# Mutating a nanobody against a YgjP-like metallopeptidase

The target is a YgjP-like metallopeptidase domain-containing protein from Eubacteriales.

Target sequence: MLRARAKRELPARVAAYAAAMGVTPAGVRITSARTRFGSCNARNSLCFSCYLMANAQPAIDYVIVHELAHIRHKNHSAAFWAEVAKVFPDYRTRRAMLFMPALEKETM

Starting nanobody, numbered sequentially along the chain: EVQLQASGGGLVQAGGSLRLSCAASRSLSDFVFMGWYRQAPGKQRELVASIFISNARSYPDSVKGRFAISRDNAENTVYLQMNSLKPEDTAVYYCNTIGYNGRQFWGQGTQVTVSS

A model of the two together, with the target as the first chain:
Amino acid sequence: MLRARAKRELPARVAAYAAAMGVTPAGVRITSARTRFGSCNARNSLCFSCYLMANAQPAIDYVIVHELAHIRHKNHSAAFWAEVAKVFPDYRTRRAMLFMPALEKETM
Amino acid sequence: EVQLQASGGGLVQAGGSLRLSCAASRSLSDFVFMGWYRQAPGKQRELVASIFISNARSYPDSVKGRFAISRDNAENTVYLQMNSLKPEDTAVYYCNTIGYNGRQFWGQGTQVTVSS
């Protein structure tokens, strides 16, 4: 169950990368969004789609670091990507691994 | 439980070099982050070198070009090579690791004293 896995696994992993990056998210929530894997709002609350969990761990970790970097930069500027690259210089490879699972009528 | 054993401190003349070691009781692959901090008397603890599991390394401007962090996965050891040492590098140096569950671990300090 992707939602149960996300709730069990993501908060601790977010805390690990947050500590390593020297940032503090206001909170972590799990959603069932299919339009994106994660977000960071203006108050530094993070959301992650449970569908992120269908991906390989290197891609999951990239999304975590991506959203944590938004705590410092609320855009996709060179400064934002520099924050991501401090953790994962290979972030382009990790990003390319991402996929959103297809929605099947008979599997819902 | 993780134990970190830091060593290699000592007294050195300005311009000299030292190499600090931090031996972990577990595989370094268990950590997302490994770092060296220092604290001088009356000052706040500061990060002086970091290495992520990805091998990405980072340094503040105060030590960039003089300090180098590295690791030996076979020996479960993280190193800090300190070159061109200055009296202001005098401090107690601590190693730190962060596991994938967010837990942090700290070694005991090793004193580095740089005489002018």

All structures and outcomes here are computed predictions, and none has been measured in an experiment.

## Round 1: F33T

The nanobody's F33, in CDR1, rests against A20 in a target helix. With threonine in its place, predicted binding is reduced, so the starting design remains the reference, the best design so far.

T33 still reaches target A20, but the nanobody shifts. Among other changes, its S54 trades a hydrogen bond to the target's V87 backbone for one to the K86 backbone, and its V32 leaves target A16. The bulky ring may help set the docking position.

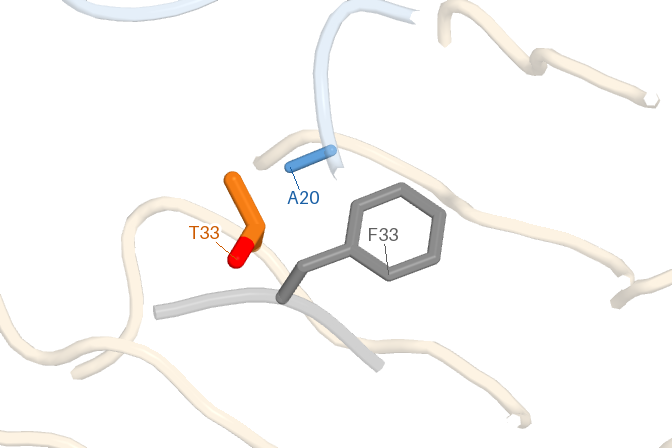
F33T beside target A20, with the old side chain in gray, the new one in orange and target residues in blue. Here and below, any dashes link polar atoms that lie close in one sampled model; a bond that most other predictions lack is treated as absent in the text.

## Round 2: F52G

In CDR2, F52 lies against target A20, K86 and V87, bridging two helices. The glycine variant ranks far lower and is discarded.

No reliable bound arrangement emerges. Removing the whole side chain probably empties a central hydrophobic contact, and glycine may also loosen the loop.

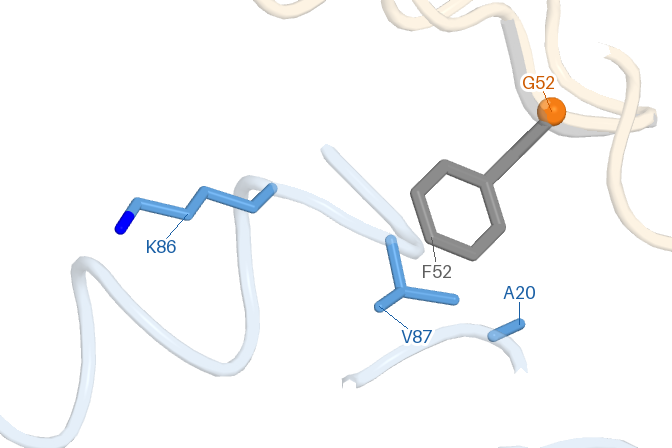
F52G, laid onto the reference pose, near target A20, K86 and V87.

## Round 3: A56D

A56, also in CDR2, touches P89 in a target loop. Aspartate here makes predicted affinity fall sharply, and alanine stays.

The complex can no longer be modelled with confidence. A plausible cause is that a charged group gives up water beside a proline that cannot donate a hydrogen bond in return.

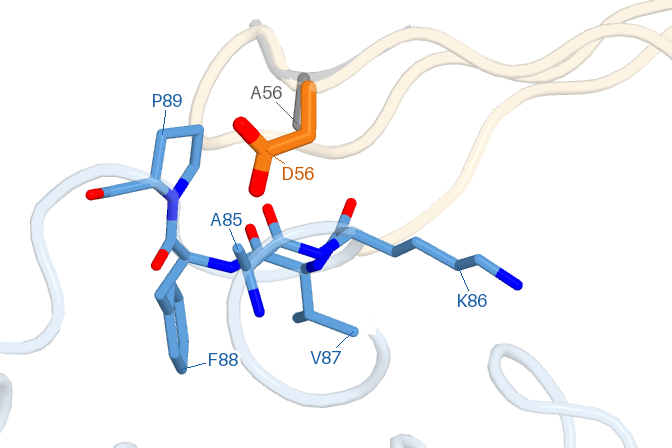
A56D, overlaid on the reference pose, with target A85, K86, V87, F88 and P89.

## Round 4: G102A

G102 in CDR3 only grazes target A12, A15 and A16. Changing it to alanine improves predicted binding, and the variant becomes the reference.

The added methyl group settles against target A15 and A16. Alanines make a low, nonpolar helix face, and a small hydrophobic group seems enough to close the gap.

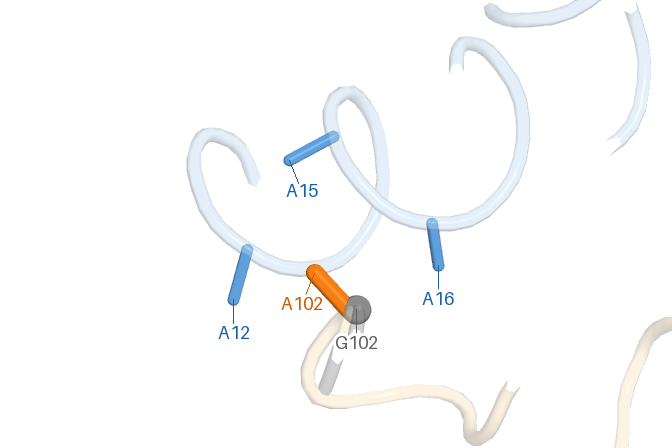
G102A facing target A12, A15 and A16.

## Round 5: A56R

The nanobody's A56, the contact for target P89, now becomes arginine. This variant underperforms badly in silico and is dropped.

Again the predicted placement is unreliable. Since both charges fare poorly, the likely problem is size or charge of either sign at a site suited to a methyl group.

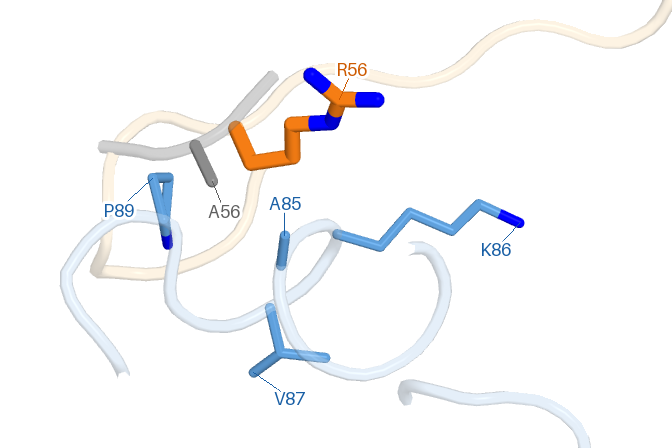
A56R near target A85, K86, V87 and P89.

## Round 6: G99A + Y100F

In CDR3, G99 brushes target A16, while Y100 lies against target R13 and Y17. Predicted affinity increases with the pair, and both mutations enter the reference.

A99 and F100 keep the same partners, so the contacts do not explain the gain. Alanine might stiffen the loop, or losing the hydroxyl might make the ring easier to bury, but neither mutation is tested alone.

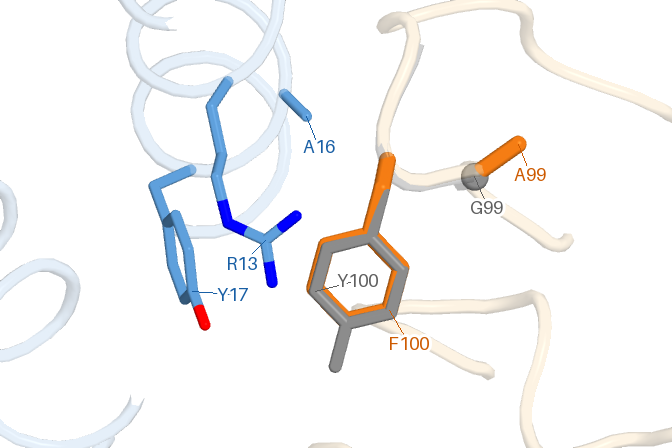
G99A + Y100F with target R13, A16 and Y17.

## Round 7: S58N

S58 in CDR2 makes no lasting contact with the target. The asparagine variant ranks higher and takes over as the reference.

N58 leans on target K86 and hydrogen-bonds to its backbone. The longer side chain apparently carries a polar group across a distance that serine cannot span.

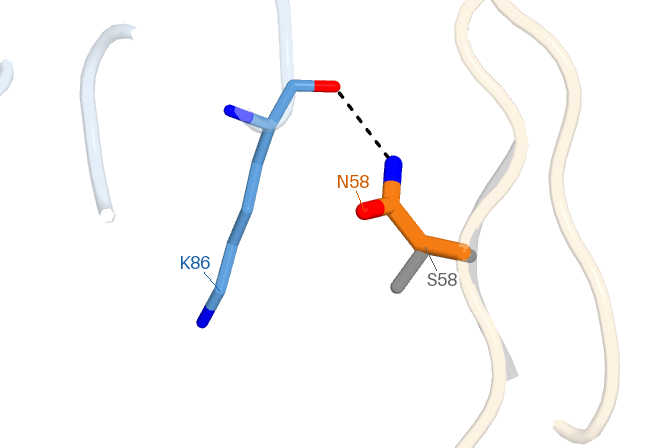
S58N next to target K86.

## Round 8: F33M + I98R

F33 contacts target A20, and I98 in CDR3 covers target A16, A19 and A20. Replacing both greatly reduces predicted binding, and neither mutation is kept.

M33 holds on to target A20, whereas R98 reaches only A16 and A19. An alanine patch offers nothing to balance arginine's charge, though the loss of the F33 ring could also contribute.

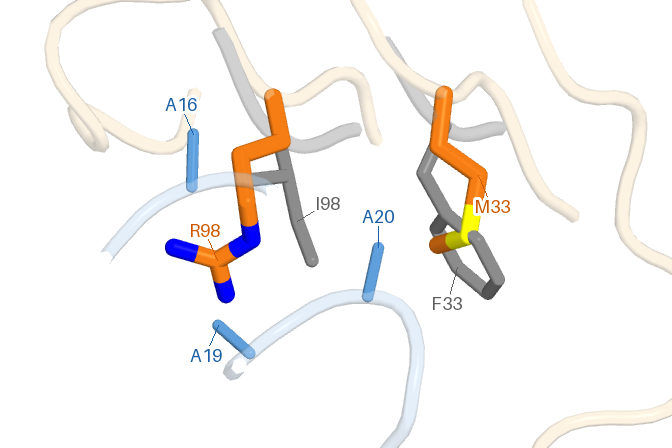
F33M + I98R around target A16, A19 and A20.

## Round 9: I98L

Here I98 alone, spanning target A16, A19 and A20, is exchanged for its isomer leucine. Predicted affinity decreases steeply, so isoleucine is retained.

L98 keeps target A16 and A19 but misses A20. Leucine branches one carbon farther from the backbone, which suggests that shape matters here even when size and hydrophobicity are matched.

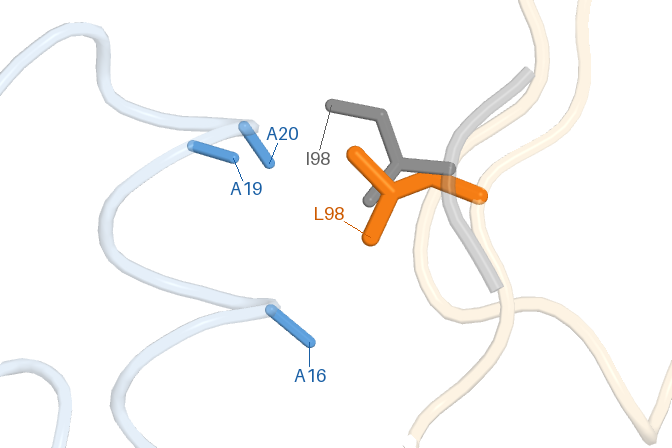
I98L against target A16, A19 and A20.

## Round 10: S54L

S54 in CDR2 hydrogen-bonds to the backbone of target V87 and sits against F88. With leucine, the design ranks far lower, leaving the reference as it is.

L54 cannot form that bond and only skims target F88, D90 and R94. The nanobody's A56 also loses a contact with target V87 that it has in the reference. Both the extra bulk and the missing hydroxyl probably count.

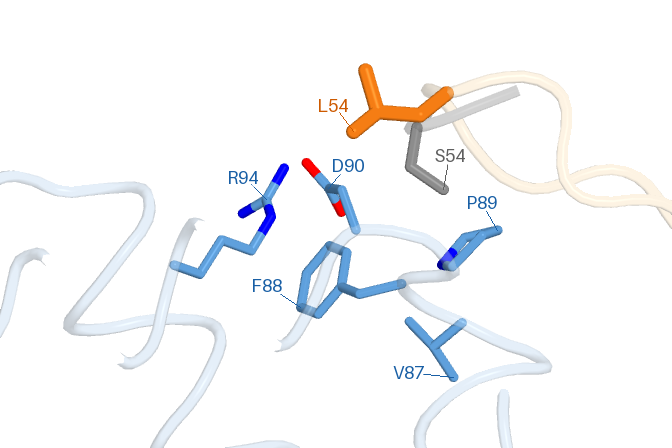
S54L among target V87, F88, P89, D90 and R94.

## Round 11: F33L + N58V

F33 rests on target A20, and N58 is bonded to the backbone of target K86. When both are replaced, predicted affinity falls a long way, and the pair is set aside.

L33 still meets target A20, but V58 has no stable partner, and the nanobody's A56 leaves target V87. The lost hydrogen bond is a reasonable suspect, although its cost cannot be separated from that of F33L.

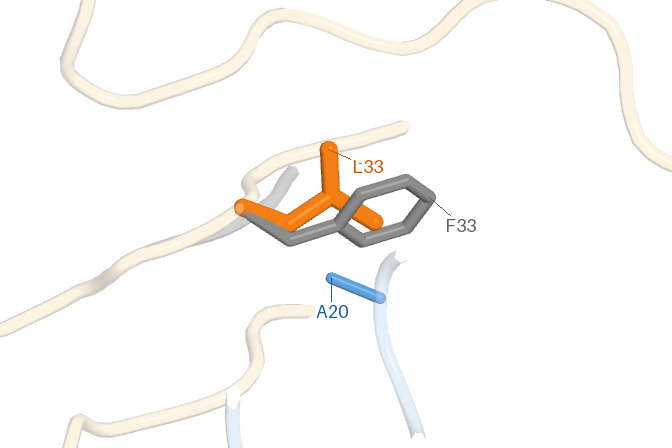
The F33L mutation beside target A20.

## Round 12: V32S

V32 in CDR1 nestles against target A16 and Y17. Serine strongly reduces predicted binding, so valine stays.

S32 makes only glancing contact with target Y17 and F88, and the nanobody's A56 again parts from target V87. A small polar group is probably a poor substitute for two methyl groups on this hydrophobic surface.

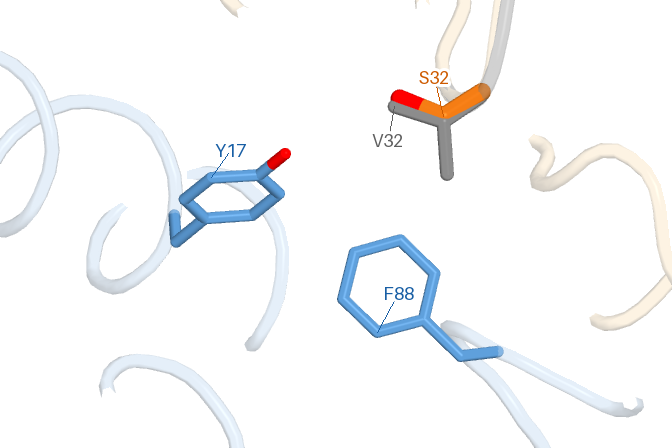
V32S near target Y17 and F88, with the reference nanobody laid onto the new pose.

## Round 13: A102M

The nanobody's A102, which sits on target A15 and A16, is lengthened to methionine. The variant underperforms the reference in silico and is not adopted.

M102 touches the same two residues. Its flexible chain finds no additional partner and may simply be more than this shallow site can use.

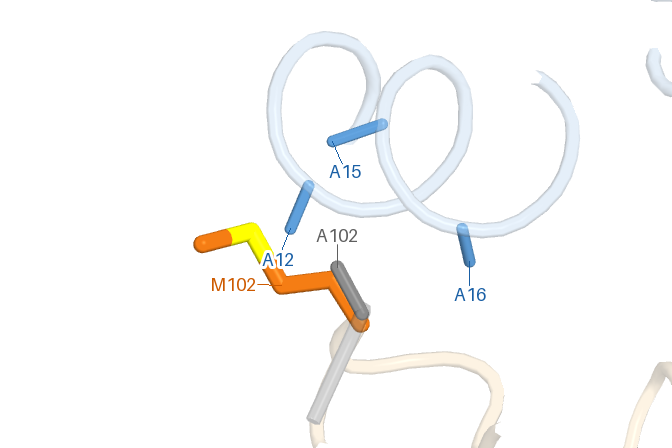
A102M alongside target A12, A15 and A16.

## Round 14: F52L

In the current reference, F52 contacts target A20 and V87. Predicted affinity decreases markedly with leucine, and phenylalanine is kept.

L52 retains only target V87. Elsewhere, the nanobody's I98 loses target A20, and its N58 no longer leans on target K86. Taken with F52G, this suggests that the full ring is needed to bridge the helices and seat neighboring contacts.

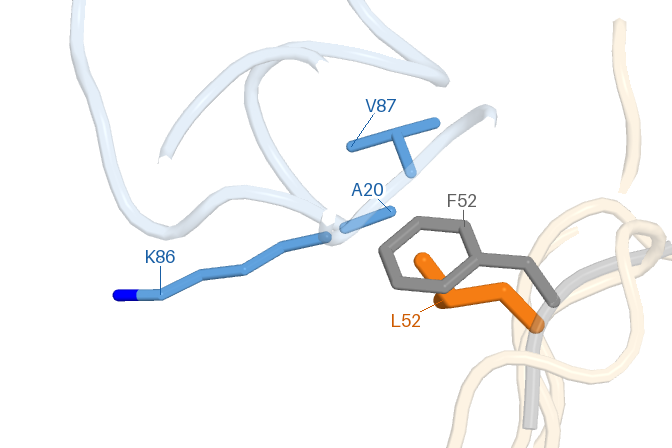
F52L with target A20, K86 and V87.

## Round 15: S54T

S54, with its bond to the target's V87 backbone and its contact with F88, gains a methyl group as threonine. The design ranks lower, so serine remains.

T54 preserves both interactions, yet the nanobody's V32 loses target A16 and its A56 loses target V87. The added branch may nudge the partners apart.

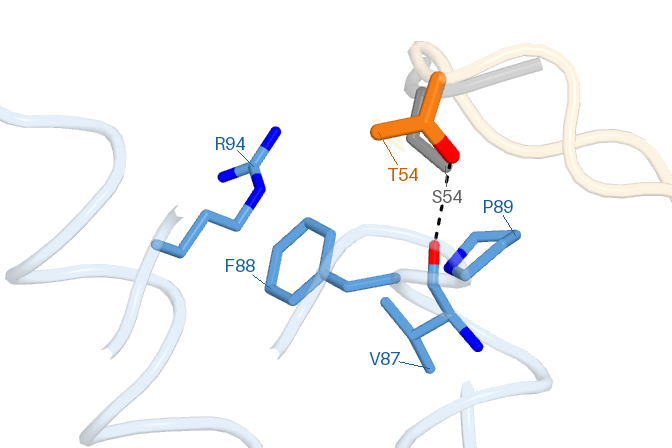
S54T close to target V87, F88, P89 and R94.

## Round 16: S54N

The same serine, bonded to target V87 and touching F88, is changed to asparagine. Predicted binding is reduced, and the reference stands.

N54 keeps the hydrogen bond but not the F88 contact, and the nanobody's V32 and A56 lose the same partners as with threonine. Both polar replacements cost less than leucine, consistent with a site that favors a hydrogen bond from a very small side chain.

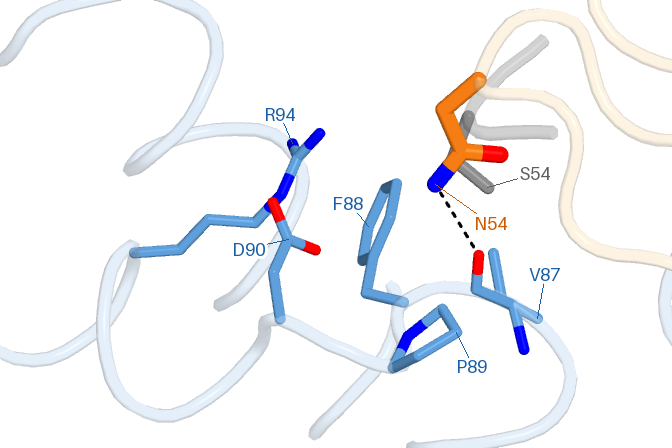
S54N with target V87, F88, P89, D90 and R94.

## Round 17: F33I + I98S

F33 and I98 share target A20, and I98 also covers A16 and A19. The double mutant ranks far lower and is not carried forward.

It yields no dependable model of the complex. Shrinking both side chains probably strips too much cover from the alanine patch, but their separate contributions are unknown.

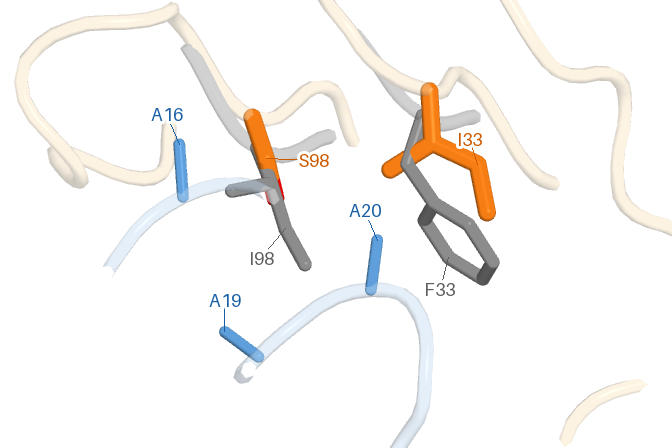
F33I + I98S near target A16, A19 and A20.

## What this target wants from a binder

The best design is the reference from round 7, which carries S58N + G99A + Y100F + G102A and ranks far higher than the start.

Final sequence: EVQLQASGGGLVQAGGSLRLSCAASRSLSDFVFMGWYRQAPGKQRELVASIFISNARNYPDSVKGRFAISRDNAENTVYLQMNSLKPEDTAVYYCNTIAFNARQFWGQGTQVTVSS

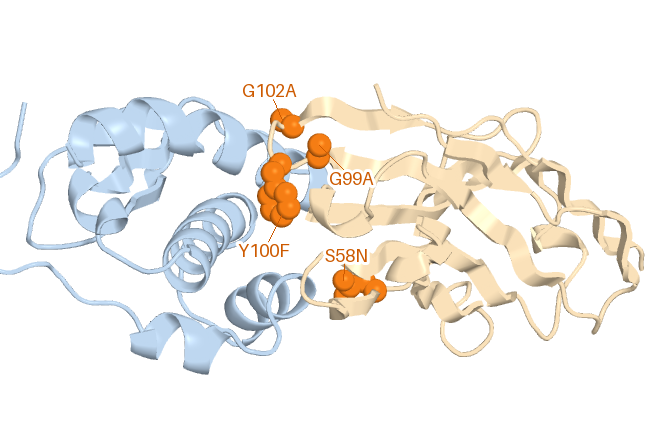
The final complex, with the target in pale blue, the nanobody in pale orange and the mutated side chains as orange spheres.

On the target helix that includes R13 through A20, the predictions favor closely fitted nonpolar side chains. In the nanobody these are V32 against target A16 and Y17, an aromatic F33 on A20, a beta-branched I98 across A16, A19 and A20, and a small A102 on A15 and A16. F100, lying on target R13 and Y17, is favored together with A99.

Toward target K86 through P89, the predictions favor a large ring at nanobody position 52, bridging target A20 and V87, and a small alanine at 56. They also favor two hydrogen bonds to the target's backbone, from S54 to V87 and from N58 to K86.

The changes they disfavor are large or charged residues at nanobody position 56, anything bulkier than serine at 54, a long chain at 102, and smaller side chains at 32, 33 or 52. Even swapping isoleucine for leucine at 98 carries a large predicted cost.